Editing an antibody Fv against a DUF5615 family PIN-like protein

The target, from an unclassified Dyadobacter, has the sequence: MMRILADENIDYPVIRNLRELGFEVFSIMDMHQGEDDNFVLSVANELDCILLTNDKDFGDLVIRKQLPHKGVILLRLSSQSVTEISDVIVKILQTYSEQIINKFTLVSDTKIRIR

The starting antibody Fv has the sequences: VH: EVKLHQSGAELVNPGASVKISCKAPGYNSYMYKVEWVKQRPGHGLEWIGEINTVLRKINYNEKFKDKATFTADTSSNTAYMQLSSLTSDDSAVYYCAKDIWLYWGQGTTVTVSS VL: DIELTQSPSSMYASLGERVTITCKASQDVKKRLNWFQQKPGKSPKTLIYHAKYLDDGVPSRFSGSGSGQDYSLIISSLEFEDMGIYYCLQMSKNPSTFGGGTKLELK

A model of the two together, with the target as the first chain:
């Protein structure tokens, strides 16, 4: 089962939706509040999780600075709907489950880019 | 509608210790940060601290660091708080909570006899 | 420590009345603020989490709003079972802290 760590910028109702559908999702908000991006990435590595985030700075950390990771999904969605955001994430996790491991995946409204 | 199950009420002598348990439903144990709270009339609600069993990290409120000790048994989804050197000021209802405070225990009343 | 000031400390309200309870934080809590209800002798029950989200099973007459330092809990039409004490709680910065409570009584 793929393990996901949600950054604190992922609204908690999205996390609850994913858990209800049977995904194994950890949340930084369940752990310790107010931690920086380096802490979040280290937790994802320690827990063997793919990181789910809205924070573009993780692209800098894993692409430019090449910090270790187990996969990063960066959401760049225009929608504010919990349902729509959840549906996109579920589609990514179901459709690209093997391709996103250890990769940086950018998800926008119209395309998915896996590096 | 109790979402966390705490151990029963305690009547204890001054100077004694008590250990309160807080048990979560089994299927939600992966992310386990448990909060502990003290409630007394006239003192409101006070955060005692938290234990993160996944990161194995404990944060105590400075006011309680010499009073409370947190442990956990992840195989049984149970967190524990031990209160030591009890005085009448420790008489209170104690709660646990988890998942950004969405789940609360039913409370454990500790009464320290005079 | 972040101080939370609730207003009012107590109030009387009639059935069907719109009730507003406020919570002011001494610094920005970044919407990391929950509202919970406690009835005498009962455990707390979370109503609203992260300022605006309704917890599962909570009636839709409850809502929350706010950002920064200023937050509100609203009951759109008071019902008998809504009597009790309401608290705000911030989890933005340790130590987590609580408001002093608002006692809501039937007029």

The site is largely helix and loop. Target Tyr12, Pro13 and Arg16 lie on a helix facing heavy CDR3 and the region around light CDR2, while target Met29, Asp30 and Met31 meet loops from both chains. Numbering is sequential along each chain. Nothing here is measured in a laboratory: both the structures and the effects of edits are computed. Each candidate is built on and compared with the best design so far, called the template.

We begin with heavy Y103A, in CDR3, where the tyrosine grazes target Arg16. Predicted affinity goes down sharply. The model cannot place this candidate reliably. So light a contact hardly explains the loss, and the ring may also support its own loop.

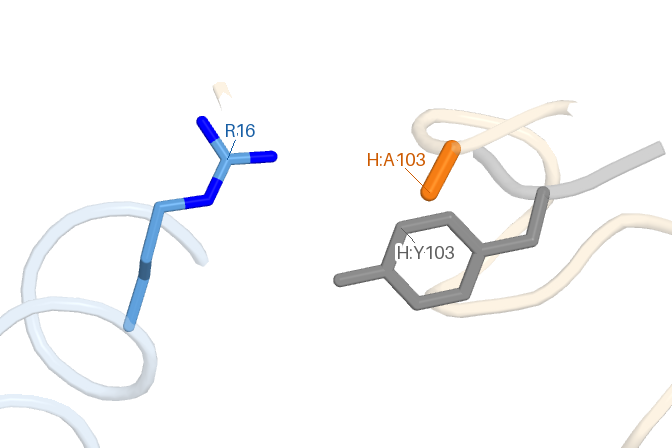
Heavy Y103A near target Arg16, with the old side chain in gray, the new one in orange and target residues in blue. These views use one predicted model apiece and draw its polar contacts as dashes; the description keeps to bonds found in a majority of the models.

Heavy Ile100, also in CDR3, rests against target Tyr12. Following I100Y, the antibody is predicted to bind far more weakly. No dependable pose emerges, and the aromatic ring may be the wrong shape for the space.

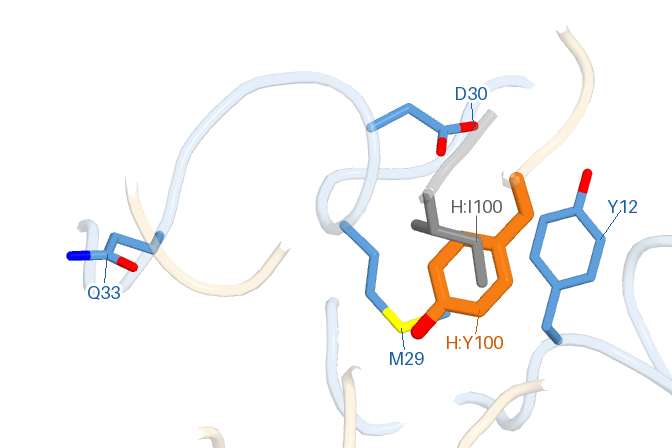
Heavy I100Y with target Tyr12, Met29, Asp30 and Gln33.

Now take heavy L55V with light Y53E/S92R. Heavy Leu55 lies against target Met31 and Val43, light Tyr53 hydrogen-bonds to target Asp11 and covers Pro13, and light Ser92 brushes target Gln33. Relative to the template, these edits make a much poorer predicted binder. The pose is uncertain. A glutamate beside target Asp11 could be repelled, but no single edit can be blamed.

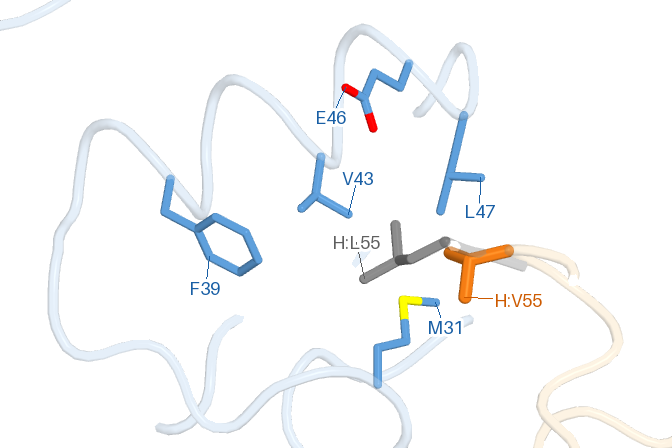
Heavy L55V with target Met31, Phe39, Val43, Glu46 and Leu47.

Light R32P replaces a CDR1 arginine that leans on target Met29. The candidate looks like a far worse binder than the template in the model. It has no reliable placement. Proline removes reach and charge and restricts the backbone, any of which could matter.

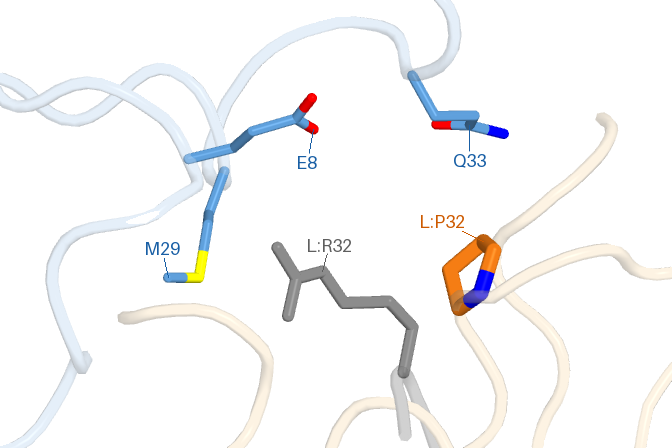
Light R32P with target Glu8, Met29 and Gln33.

Heavy Asp99, in CDR3, sits close to the like charge of target Asp30. If D99L is made, the antibody is expected to bind much worse. The model finds no convincing pose. Removing a repulsion is apparently not enough, perhaps because this polar neighborhood suits an acid better than a hydrocarbon.

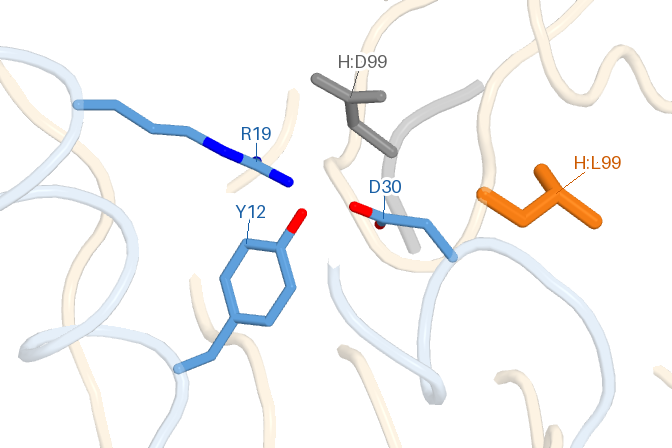
Heavy D99L laid onto the earlier design's pose, with target Tyr12, Arg19 and Asp30.

Heavy M31I changes a CDR1 methionine with no lasting target contact. The predicted binding outcome is a wash. Isoleucine makes no lasting contact either, which probably explains the indifference. The starting design remains the template.

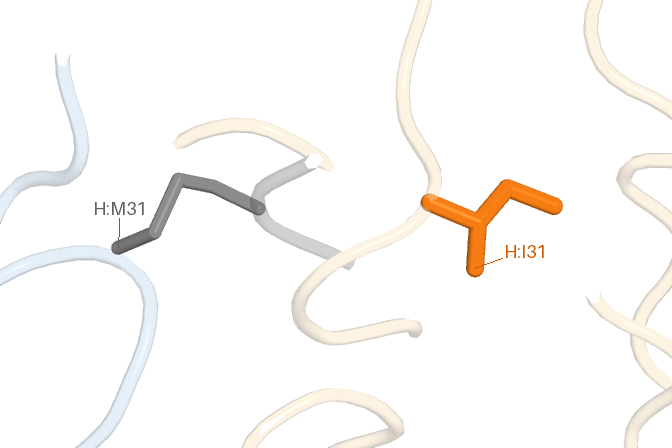
Heavy M31I, with the old binder laid onto the new pose and no target residue near enough to draw.

Consider heavy I100L with light Y49W/N94L. Heavy Ile100 touches target Tyr12, the framework residue light Tyr49 lies over target Tyr12 and Pro13, and light Asn94 skims target His32. Predicted affinity falls steeply. No trustworthy pose results. Reshaping two neighbors of target Tyr12 may spoil a close fit, though the three effects cannot be separated.

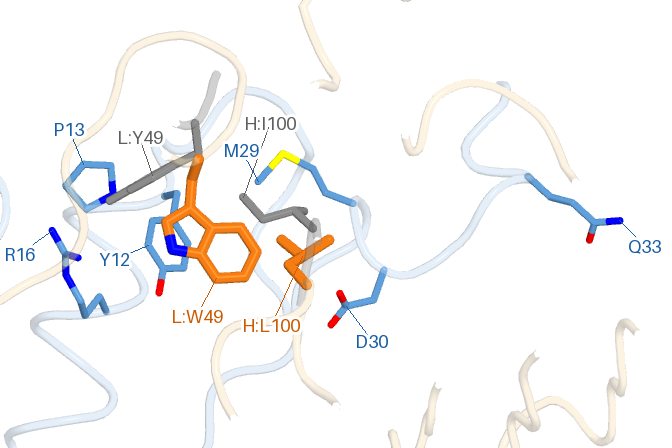
Heavy I100L and light Y49W with target Tyr12, Pro13, Arg16, Met29, Asp30 and Gln33.

Heavy D99E returns to the aspartate near target Asp30. Following this edit, the antibody is predicted to bind more strongly. The glutamate forms a salt bridge with target Arg19 and packs against Tyr12. One extra methylene seems to carry the charge from an unfavorable neighbor to a complementary one, a pairing leucine cannot make. This candidate becomes the template.

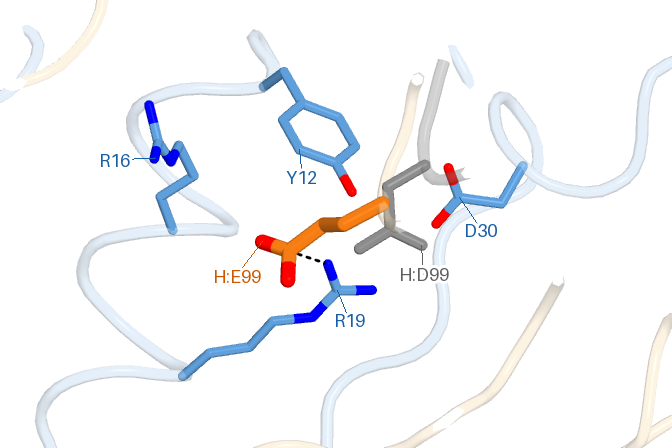
Heavy D99E with target Tyr12, Arg16, Arg19 and Asp30.

Next comes heavy K33Y/Y103F with light D55P. In this template, heavy Lys33 packs against target Asp30 and hydrogen-bonds to its backbone. Heavy Tyr103 hydrogen-bonds to target Arg16, and light Asp55 forms a salt bridge with it. Together the edits make a poorer predicted binder. Heavy Tyr33 keeps the packing without the hydrogen bond, heavy Phe103 only grazes the arginine, and light Pro55 loses contact. Light Asp56 also loses its bridge to target Arg16, although heavy Glu99 gains one. The net loss of polar contacts is a plausible cause, and the edits are dropped.

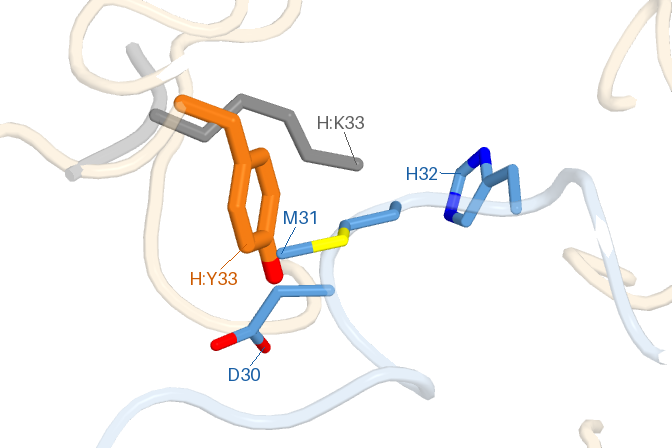
Heavy K33Y with target Asp30, Met31 and His32.

Another candidate combines heavy L102D with light S92T/N94I. Heavy Leu102, in CDR3, lies against target Arg16, while the two light CDR3 residues have no persistent contact in this template. It looks like a much worse binder in the prediction. Its pose is unresolved. An acid near arginine sounds attractive, but the position may need nonpolar bulk, and the light edits could also contribute.

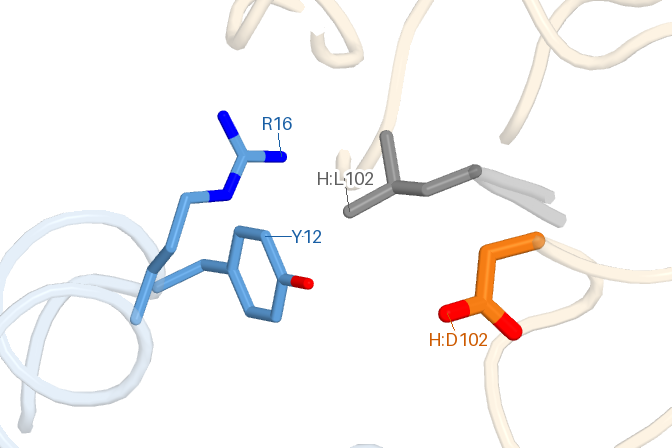
Heavy L102D with target Tyr12 and Arg16.

Light Met91, in CDR3, has no consistent target contact. If M91Q is made, the antibody is expected to bind far worse. The glutamine just reaches target Met29, which does not explain the loss. Methionine may help pack the binding loops from within.

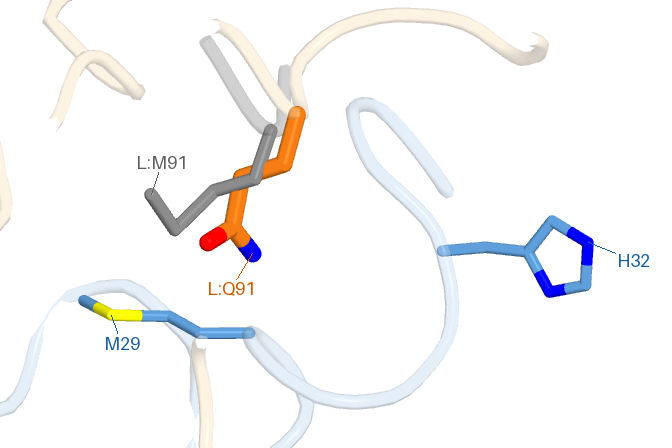
Light M91Q with target Met29 and His32.

Light Y53H alters the CDR2 tyrosine that hydrogen-bonds to target Asp11 and lies against Asp11 and Pro13. The predicted outcome, compared with the template, is a large loss. Histidine holds none of these contacts. Heavy Leu102 also comes away from target Arg16, and light His50 from target Tyr12, despite a new backbone hydrogen bond from heavy Ile100 to target Asp30. Tyrosine's long ring and hydroxyl probably anchor this edge, a reading that also fits the earlier candidate with glutamate here.

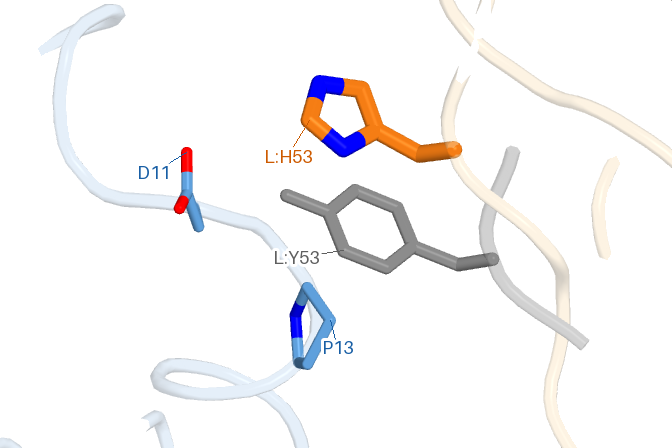
Light Y53H with target Asp11 and Pro13.

Heavy K33N changes the CDR1 lysine that touches target Asp30 and hydrogen-bonds to its backbone. Predicted affinity goes up. Asparagine keeps both interactions, while heavy Glu99 stops packing against target Tyr12, so the contacts offer no clear explanation. Possibly a shorter, less flexible side chain makes the same hydrogen bond more cheaply, whereas tyrosine did not make it at all. The edit joins D99E in the template.

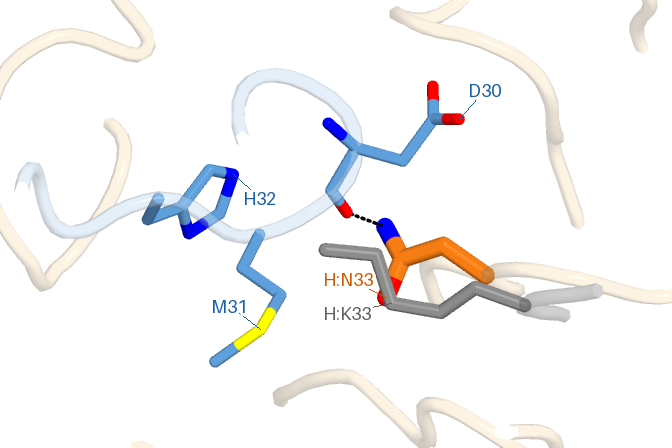
Heavy K33N with target Asp30, Met31 and His32.

Now consider heavy N52V/W101F with light D55N. Heavy Asn52, in CDR2, brushes target Asp30 and Met31, heavy Trp101 has no lasting contact, and light Asp55 bridges to target Arg16. Following these edits, the antibody is predicted to bind more strongly. Heavy Val52 packs against target Met31, heavy Phe101 lightly touches target His32, and light Asn55 hydrogen-bonds to target Arg16. Heavy Lys57 gains a hydrogen bond to target Gln33, while light Asn94 loses one to target His32. Nonpolar contact with the methionine may help, but the credit belongs to the group, and all three edits enter the template.

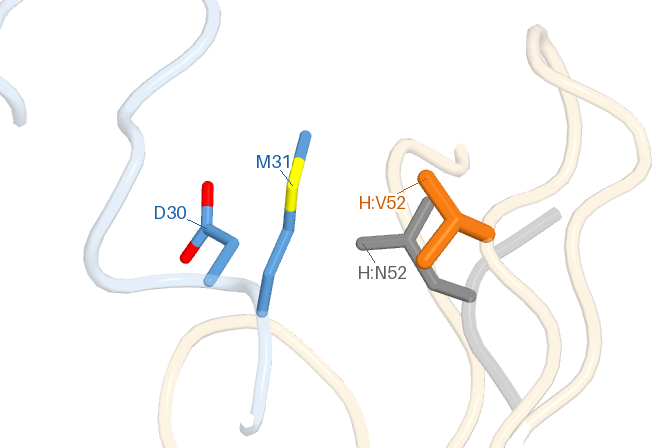
Heavy N52V with target Asp30 and Met31.

Heavy L102A shortens the leucine that now lies against both target Tyr12 and Arg16. Relative to the template, it makes a poorer predicted binder. Alanine keeps only a faint contact with the arginine. Heavy Glu99 gains a salt bridge to target Arg16, heavy Tyr103 packs against it, and light Asn94 regains its bond to target His32, but these apparently do not compensate. As the aspartate candidate also suggested, the position seems to need nonpolar bulk, and leucine stays.

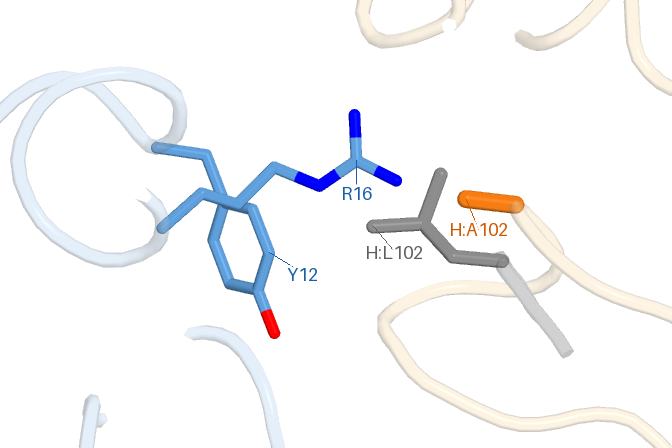
Heavy L102A with target Tyr12 and Arg16.

The best design carries heavy K33N/N52V/D99E/W101F and light D55N. It is predicted to bind far better than the start, with a confidently modelled interface.

Its sequences are: VH: EVKLHQSGAELVNPGASVKISCKAPGYNSYMYNVEWVKQRPGHGLEWIGEIVTVLRKINYNEKFKDKATFTADTSSNTAYMQLSSLTSDDSAVYYCAKEIFLYWGQGTTVTVSS VL: DIELTQSPSSMYASLGERVTITCKASQDVKKRLNWFQQKPGKSPKTLIYHAKYLNDGVPSRFSGSGSGQDYSLIISSLEFEDMGIYYCLQMSKNPSTFGGGTKLELK

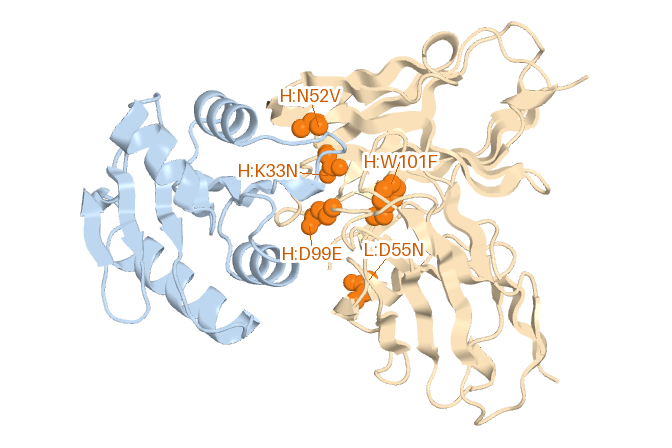
The whole final complex, with the target in pale blue, the binder in pale orange and side chains that differ from the start as orange spheres.

For this target, the predictions favor close packing around the Tyr12 helix, supplied by heavy Ile100 and Leu102 and light Tyr49 and His50, with light Tyr53 reaching target Asp11 and Pro13. They favor polar partners for the target's arginines: a glutamate at heavy 99 for Arg19, and heavy Tyr103 with light Asn55 and Asp56 for Arg16. A small amide at heavy 33 suits the backbone of target Asp30, and nonpolar heavy Val52 and Leu55 cover target Met31, although neither position was edited alone. In the final model, light Arg32 pairs with target Glu8 and Glu35, and target His32 sits among heavy Glu35, Trp47 and Glu50 and light Met91, Asn94 and Ser96.

The predictions argue against leucine at heavy 99, tyrosine at heavy 100, alanine at heavy 102 or 103, proline at light 32, histidine at light 53 and glutamine at light 91. They also favor caution with residues that show little contact, since heavy Tyr103 and light Met91 matter far more than their early contacts suggest.